Antibody Fv variants against Mycobacterium tuberculosis TB7.3

This site on the biotinylated protein TB7.3 of Mycobacterium tuberculosis mixes acidic side chains with exposed hydrophobic ones. A binder must cover the nonpolar surface without stripping water from carboxylates that it leaves unpaired. All structures and binding effects here are computed, not measured, and may be mistaken.

Target sequence: AEDVRAEIVASVLEVVVNEGDQIDKGDVVVLLESMKMEIPVLAEAAGTVSKVAVSVGDVIQAGDLIAVIS

Starting Fv: VH: EVQLVQSGAEVKKPGASVKVSCKASGYKFAIYKMHWVRQAPGQGLEWIGYILPYVGEATYARKFQGRVTMTADTSTSTVYMELSSLRSEDTAVYYCARGDRPNNRAFAYWGQGTLVTVSS VL: DVQVTQSPSSLSASVGDRVTITCRSSQSITNDFRKKALSWYLHKPGKAPQLLIYEASNRASGVPDRFSGSGSGTDFTLTISSLQPEDFATYYCQQGNGSPFTFGQGTKVEIK

A model of the two together, with the target as the first chain:
């Protein structure tokens, strides 16, 4: 299992995955915005998305949970 | 409006290489995987691989590993597929294709196709 | 690798006929959340393939309701309830469960 967590302060522009999605290593999970740059957050392991913890428009901090991949 | 516009037809000799481009517009290019699929005359559709432009990493079908290279230029929203050591059986129409969502594997959008003819 | 095999390879039919094409995968493609990454495409010479059905049973945007898909596990079916003149084409199934995303060999639907 993988907890996908924010590494920086950012706002959530787009949530790319839905709970139940099968994903591969390197698939896009969310698109973030920080300092006017769009930053995709990628899965580090293959699996099924068991939880999406963020919504479009959320402002998140480093360490905040974005999604769980089981 | 999503559009995928491919480069024009190519005629090549055996042993040469071909590089086909696919210029994308109407969506967030960097986060959508771009797939390549071909069809040789009288044959079915054959998946070649994909690239994720943001990372620049590609995944290829085993049959093409070692002969195909995919690259992406995010500044021009263009993906390239290069196939080397061409053989006559590589004669085909090559398509770029994209899913409805960034990771989706059902291809809703297709380029118009690029005919590559390999003949001696 | 997951292989998908279509049946029949070709068929002849008349306008108005009900047509059924099957696709069998070498491995189950239904995941633990019952998502079925099996798609169907229509392809005519000189044109790009057109997505008809995704996730086994969902019609893509703009696809007429005479096209329907069904199935789970290893066995999937595309049905055209009343064949129209524009439906004479080659049909492909495609598995999207895992790379490589393989296509069936195609089913050519010809006018009788």
């Amino acid at each position: 299992a993988e907890d996908v967590r924010a590494e920086i302060v950012a706002s959530v522009l787009e949530v790319v995955v839905n709970e139940g999605d099968q994903i591969d290593k390197g698939d896009v999970v969310v698109l973030l915005e920080s300092m006017k740059m769009e930053i995709p957050v990628l899965a580090e392991a293959a699996g099924t998305v068991s939880k999406v913890a963020v919504s479009v428009g959320d402002v998140i901090q480093a360490g905040d949970l974005i999604a769980v991949i089981s | 409006e999503v559009q995928l516009v491919q480069s024009g037809a190519e005629v090549k000799k055996p042993g040469a290489s071909v590089k086909v481009s696919c210029k994308a517009s109407g969506y967030k290019f960097a986060i959508y995987k771009m797939h390549w699929v071909r069809q040789a005359p009288g044959q079915g559709l054959e998946w070649i691989g994909y690239i994720l432009p943001y990372v620049g990493e590609a995944t290829y079908a085993r049959k093409f590993q070692g002969r195909v290279t995919m690259t992406a230029d995010t500044s021009t929203s263009t993906v390239y597929m290069e196939l080397s050591s061409l053989r006559s059986e590589d004669t085909a129409v090559y398509y770029c294709a994209r899913g409805d969502r960034p990771n989706n594997r059902a291809f809703a959008y297709w380029g118009q196709g690029t005919l590559v003819t390999v003949s001696s | 690798d997951v292989q998908v095999t279509q049946s029949p390879s070709s068929l002849s039919a008349s306008v108005g006929d009900r047509v059924t094409i099957t696709c069998r995968s070498s491995q189950s493609i239904t995941n633990d959340f019952r998502k079925k990454a099996l798609s169907w495409y229509l392809h005519k010479p000189g044109k790009a393939p057109q997505l008809l059905i995704y996730e086994a049973s969902n019609r893509a945007s703009g696809v007429p309701d005479r096209f329907s898909g069904s199935g789970s596990g290893t066995d999937f079916t595309l049905t055209i309830s009343s064949l129209q003149p524009e439906d004479f084409a080659t049909y492909y199934c495609q598995q999207g469960n895992g790379s490589p995303f393989t296509f069936g060999q195609g089913t050519k639907v010809e006018i009788k």

Binder residues carry the prefix H: (heavy chain) or L: (light chain), and unprefixed residues belong to the target. Numbering is sequential along each chain. Each design is compared with its parent, the best design so far.

1. H:K28R + H:I31F + H:L52M + H:N103M is evaluated for its effect on binding, and the prediction is favorable. H:Arg28 keeps the lysine's salt bridge to Glu38 and also reaches Glu14. H:Met103 gives up a hydrogen bond to the Val28 backbone but gains packing against Val16, Val17 and Ile23. H:Phe31 covers Leu31 and Pro40 as isoleucine does, while H:Met52 loses contact with Val28. Added charge pairing and hydrophobic burial plausibly outweigh the losses. This design becomes the parent.

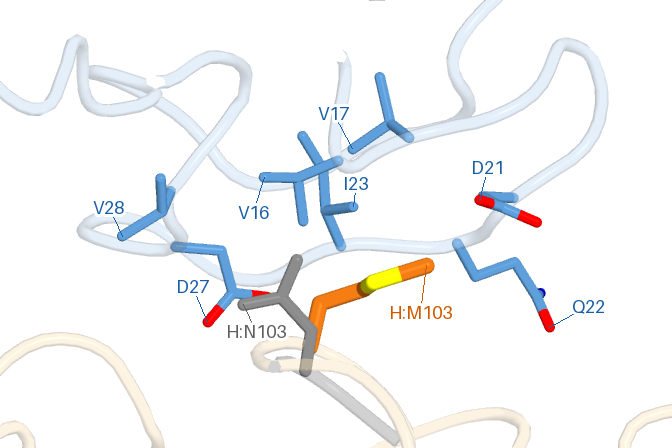
H:N103M beside Val16, Val17, Ile23 and Val28, with the old side chain gray, the new one orange and target residues blue. In every panel, a dashed line is a polar contact in that particular model; a bond that most other predictions lack is treated as absent in the text.

2. When L:R34G + L:N97W is introduced into the parent, predicted binding improves. L:Asn97 hydrogen-bonds to Gln22, whereas L:Trp97 bonds to it through the backbone and also lies against it. Position L:34 has no stable target contact before or after. The broad indole ring may supply the gain, although neither substitution is tested alone. Both are carried forward.

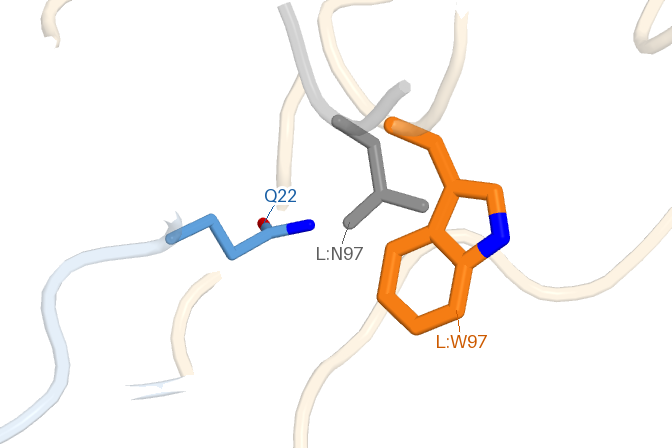
L:N97W beside Gln22.

3. Carrying H:F31W + H:P102V + H:R105K + L:W97T, the binder is predicted to interact far more weakly than the parent. H:Trp31 preserves the phenylalanine's contacts, and H:Val102 touches more of the target than proline. However, H:Lys105 lacks the arginine's salt bridge to Asp24, L:Thr97 only grazes Gln22, and H:Arg28 separates from Glu14. The extra packing apparently cannot repay these losses.

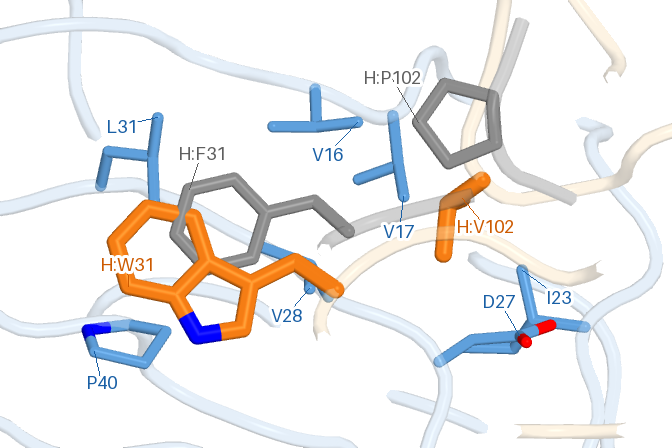
H:F31W + H:P102V with Val16, Val28, Leu31 and Pro40.

4. The modelled interaction of the H:K33R + H:P102N + H:M103Y + L:F33Y variant loses much of the parent's strength. H:Arg33 still pairs with Asp24 and Asp27, and L:Tyr33 retains most of the phenylalanine's packing. The likelier cause lies in CDR-H3, where H:Asn102 leaves Val16, H:Tyr103 does not take over the methionine's hydrophobic patch, and neighboring H:Arg101 loses Asp21 and the Val16 backbone.

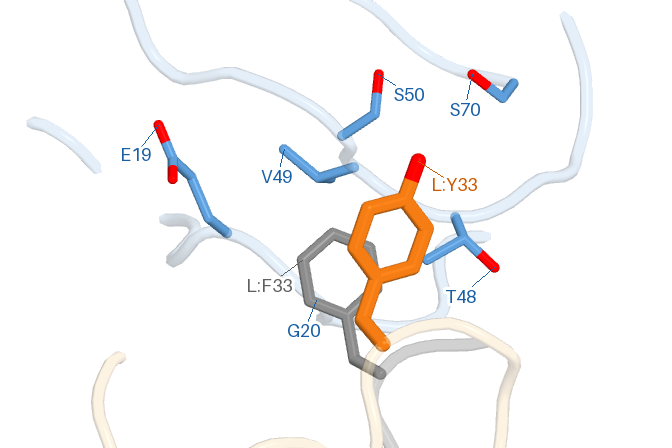
L:F33Y with Glu19, Gly20, Thr48 and Ser50.

5. After H:R28T + H:R101K + H:P102N + L:W97Y, the binder is expected to show a large loss in affinity. Short, neutral H:Thr28 forfeits the salt bridges to Glu14 and Glu38. H:Lys101 bonds to the backbone of Val15 instead of Val16 and no longer pairs with Asp21. H:Asn102 trades Val16 for polar contacts with Asn18 and Asp21, while L:Tyr97 behaves like tryptophan. Lost charge pairing is a reasonable explanation.

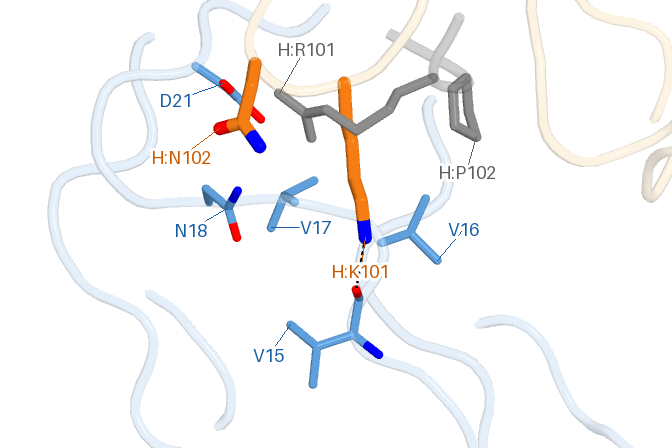
H:R101K + H:P102N with Val15, Val16, Asn18 and Asp21.

6. The predicted effect of H:Y54I + H:V55T + H:A58T + L:A37S on affinity is slightly beneficial. H:Ile54 rests on Pro40 and Leu42, as tyrosine does, and the other substituted positions touch the target lightly or not at all. Elsewhere, H:Phe31 gains Val16, while H:Arg28 and H:Met52 shed some packing. The contacts do not clearly explain the small gain. This design becomes the parent.

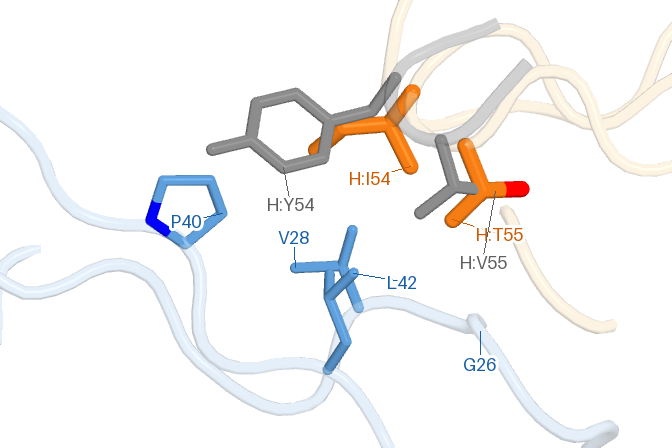
H:Y54I + H:V55T with Gly26, Val28, Pro40 and Leu42.

7. For H:E57I + H:R101L + H:P102N + H:M103Y, the binding prediction is unfavorable. Uncharged H:Leu101 cannot form the arginine's salt bridge to Asp21, H:Asn102 comes off Val16, and H:Tyr103 again finds no lasting contact. Position H:57 stays peripheral. As in design 4, CDR-H3 appears to have lost both its polar anchor and its hydrophobic footing.

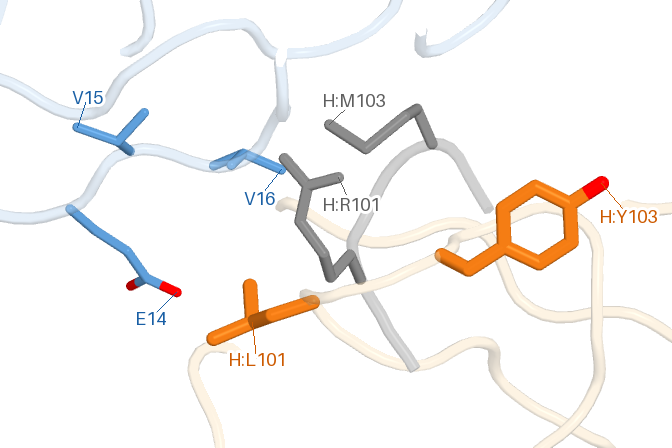
H:R101L + H:M103Y near Glu14, Val15 and Val16, with the parent superimposed on the new pose.

8. When H:F31M + H:R101N + L:F33H + L:W97L enters the parent, predicted binding declines sharply. H:Met31 keeps Val28 and Leu31 but misses Val16 and Pro40, and H:Asn101 disengages from the target. L:His33 retains only Gly20 from a footprint that also includes Glu19, Thr48 and Ser50 in the parent. L:Leu97 still meets Gln22. Reduced packing in both chains probably compounds the loss of the arginine.

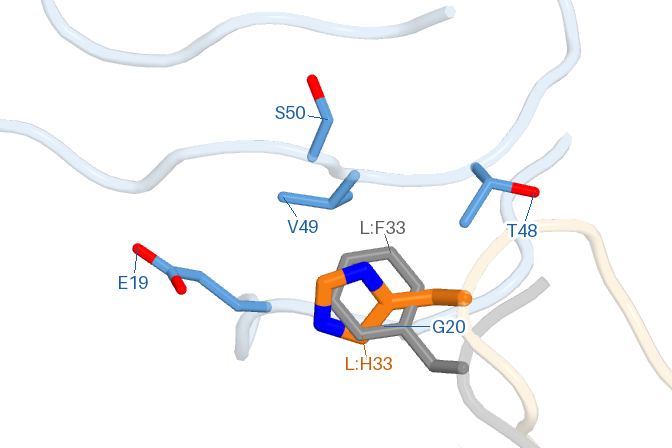
L:F33H with Glu19, Gly20, Thr48 and Ser50.

9. With H:K33R + L:N31T + L:F33S + L:K35N, the computed interaction is far weaker than the parent's. H:Arg33 keeps the lysine's acidic partners and adds a bond to the Lys25 backbone. In CDR-L1, the bond from L:Asn31 to the Gly20 backbone, the packing of L:Phe33 and the salt bridge from L:Lys35 to Asp21 all disappear. The pose shifts, and H:Arg101 also loses its salt bridge. New hydrogen bonds from L:Ser33 and L:Asn35 to Thr48 seem poor compensation.

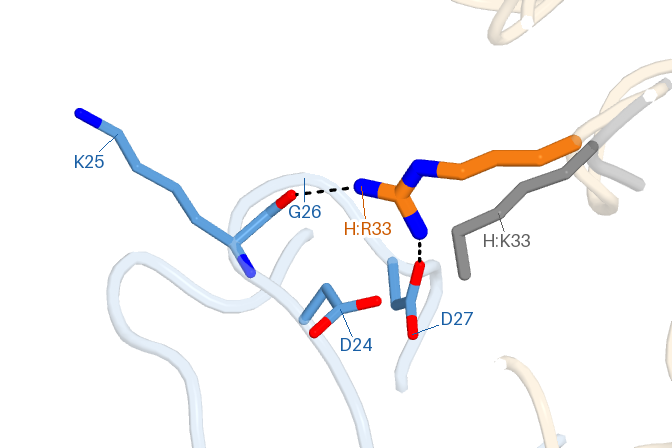
H:K33R with Asp24, Lys25, Gly26 and Asp27.

10. The interaction made by the H:M52F + H:R101K variant is predicted to weaken greatly. H:Phe52 sits against Asp27 and Val28, which methionine only brushes, but H:Phe31 loses Val28 and Pro40. H:Lys101 engages neither Asp21 nor the Val16 backbone. Together with design 5, this suggests that position H:101 needs the reach and hydrogen-bond donors of arginine as well as its charge.

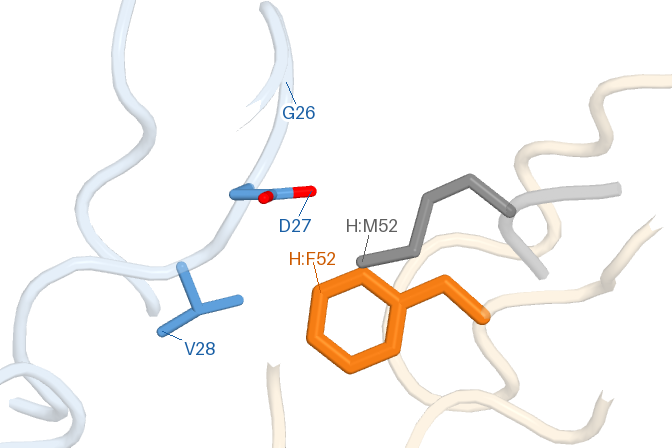
H:M52F with Gly26, Asp27 and Val28.

11. After H:M52S + L:N31Y, a loss in affinity is expected. H:Ser52 lacks even the methionine's marginal contacts, and L:Tyr31 exchanges the hydrogen bond to the Gly20 backbone for contact with Gln22. H:Phe31 also slips from Pro40, and H:Ile54 from Leu42. Either the missing bond or the rearranged packing could be responsible.

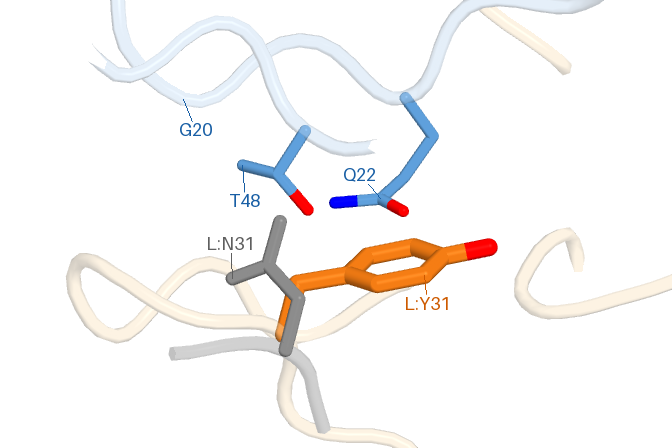
L:N31Y with Gly20, Gln22 and Thr48.

12. The computed effect of H:F31K + H:K33Y + H:R101Y + H:R105Q on affinity is strongly detrimental. The binder cannot be placed reliably, so its new contacts are unknown. The substitutions remove basic partners of Asp21, Asp24 and Asp27 and put a charge where phenylalanine covers hydrophobic surface, all of which plausibly contribute.

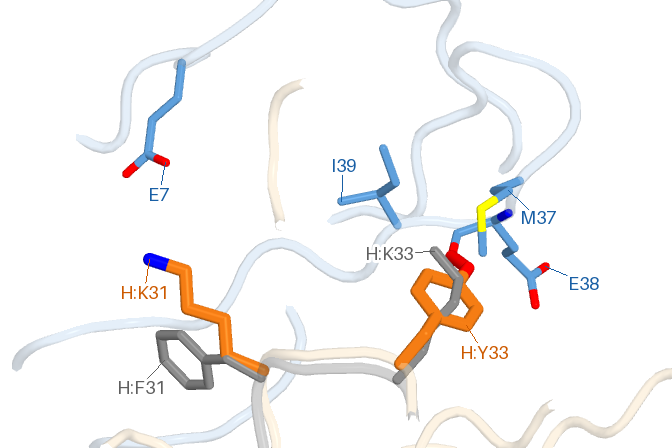
H:F31K + H:K33Y near Glu7, Met37, Glu38 and Ile39, with the parent superimposed on the new pose.

13. H:T55L + H:R101Y is assessed for binding, and the prediction is very unfavorable. H:Leu55 makes fuller contact with Leu42 than threonine, but H:Ile54 loses that same residue. H:Tyr101 hydrogen-bonds to Asp21 and lies against it, without the arginine's salt bridge or its bond to the Val16 backbone. A neutral hydroxyl appears to be an inadequate partner for this carboxylate.

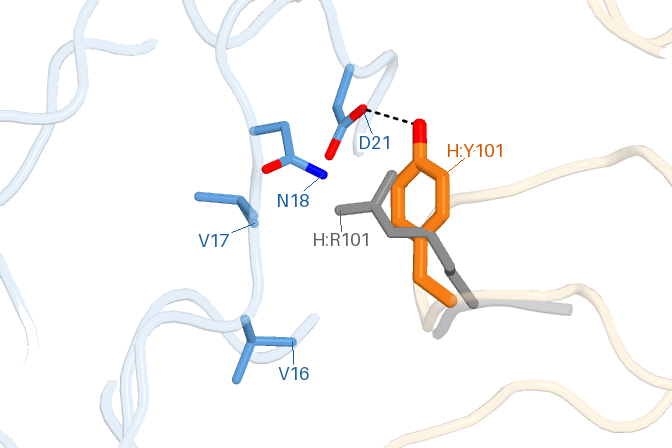
H:R101Y with Val16, Val17, Asn18 and Asp21.

14. When H:R28T + H:I54Y + H:A108L + L:D32S is introduced, modelled binding falls steeply. H:Thr28 cannot maintain the salt bridges to Glu14 and Glu38, H:Tyr54 keeps Pro40 but not Leu42, and H:Phe31 leaves Val16 and Val28. These losses may explain the decline. Positions H:108 and L:32 have little or no target contact in either design, although indirect effects on loop shape are possible.

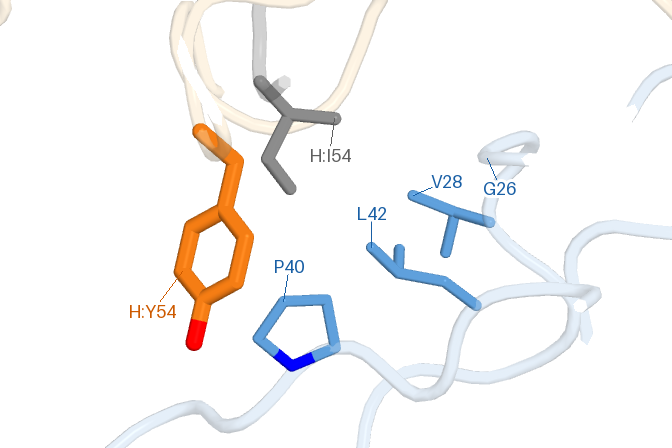
H:I54Y with Gly26, Val28, Pro40 and Leu42.

15. Carrying H:M52N + H:T55W + H:R105L + L:N31Y, the binder forms a far weaker predicted interaction than the parent. Its pose is too uncertain for contacts to be assigned. Leucine cannot reproduce the salt bridge from H:Arg105 to Asp24, and L:Tyr31 may again forfeit the bond to Gly20, but the cause remains unresolved.

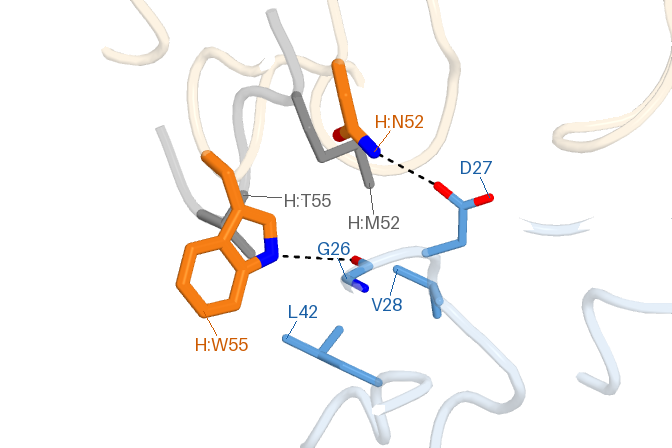
H:T55W + H:M52N with Gly26, Asp27, Val28 and Leu42.

16. The modelled interaction of the H:R28T + H:I54Y + H:M103P + L:W97Y variant loses strength against the parent. The tyrosines preserve the packing at their positions. H:Thr28 again lacks the arginine's salt bridges, and compact H:Pro103 reaches only Ile23, giving up Val16, Val17 and Asp21. L:Glu55 also comes close to Asp21, so repulsion between like charges may add to the cost.

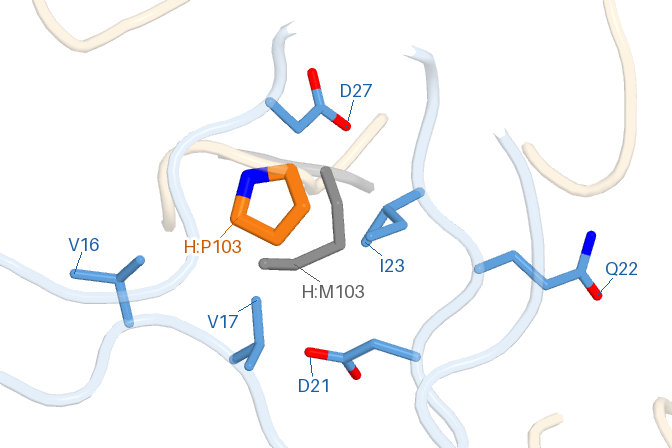
H:M103P with Val16, Val17, Asp21 and Ile23.

17. After H:R28T + H:I54Y + H:R101K + H:M103R, predicted affinity is far below the parent's. H:Thr28 disengages, H:Lys101 loses Asp21 and the bond to Val16, and H:Tyr54 keeps Pro40 and Leu42. H:Arg103 forms its own salt bridge to Asp21 but lacks the methionine's contact with Val16. Supplying the charge from another position apparently does not offset the combined losses, and the parent is retained.

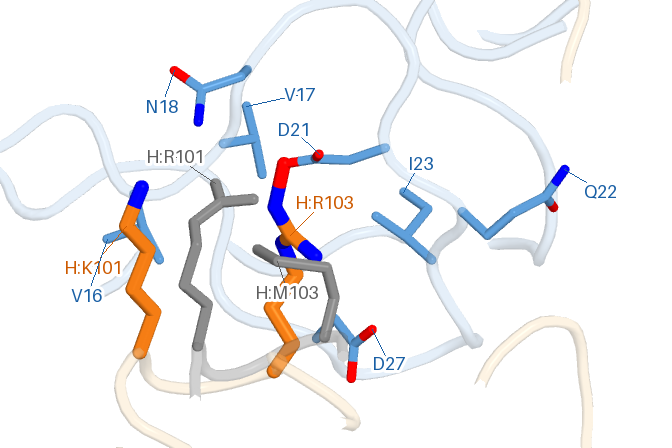
H:M103R + H:R101K with Val16, Val17, Asp21 and Ile23.

Design 6 is the best of the series and is predicted to bind far better than the starting Fv. It carries H:K28R + H:I31F + H:L52M + H:Y54I + H:V55T + H:A58T + H:N103M + L:R34G + L:A37S + L:N97W.

Final sequence: VH: EVQLVQSGAEVKKPGASVKVSCKASGYRFAFYKMHWVRQAPGQGLEWIGYIMPITGETTYARKFQGRVTMTADTSTSTVYMELSSLRSEDTAVYYCARGDRPMNRAFAYWGQGTLVTVSS VL: DVQVTQSPSSLSASVGDRVTITCRSSQSITNDFGKKSLSWYLHKPGKAPQLLIYEASNRASGVPDRFSGSGSGTDFTLTISSLQPEDFATYYCQQGWGSPFTFGQGTKVEIK

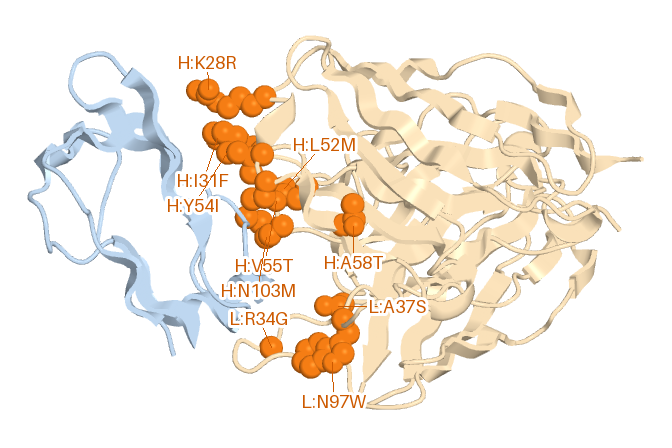
The final complex, with the target pale blue, the binder pale orange and side chains that differ from the start as orange spheres.

Because substitutions always come in groups, preferences at single positions are inferences. The predictions favor basic partners for the target's carboxylates: H:Arg28 for Glu14 and Glu38, H:Lys33 for Asp24 and Asp27, H:Arg105 for Asp24, and H:Arg101 with L:Lys35 for Asp21. Between these charges they favor nonpolar side chains, with H:Phe31 across Val16, Val28, Leu31 and Pro40, H:Ile54 on Pro40 and Leu42, H:Pro102 on Val16, and flexible H:Met103 over Val16, Val17 and Ile23. The light chain adds aromatic packing through L:Phe33 near Gly20 and Thr48 and L:Trp97 on Gln22, while L:Asn31 bonds to the Gly20 backbone.

The predictions disfavor every design that replaces H:Arg101 or H:Arg105, even with lysine. They also argue against threonine at H:28, tyrosine or proline at H:103, and more polar residues at H:102 or L:33. Extra packing or a neutral hydrogen bond does not appear to make up for a lost salt bridge on this surface.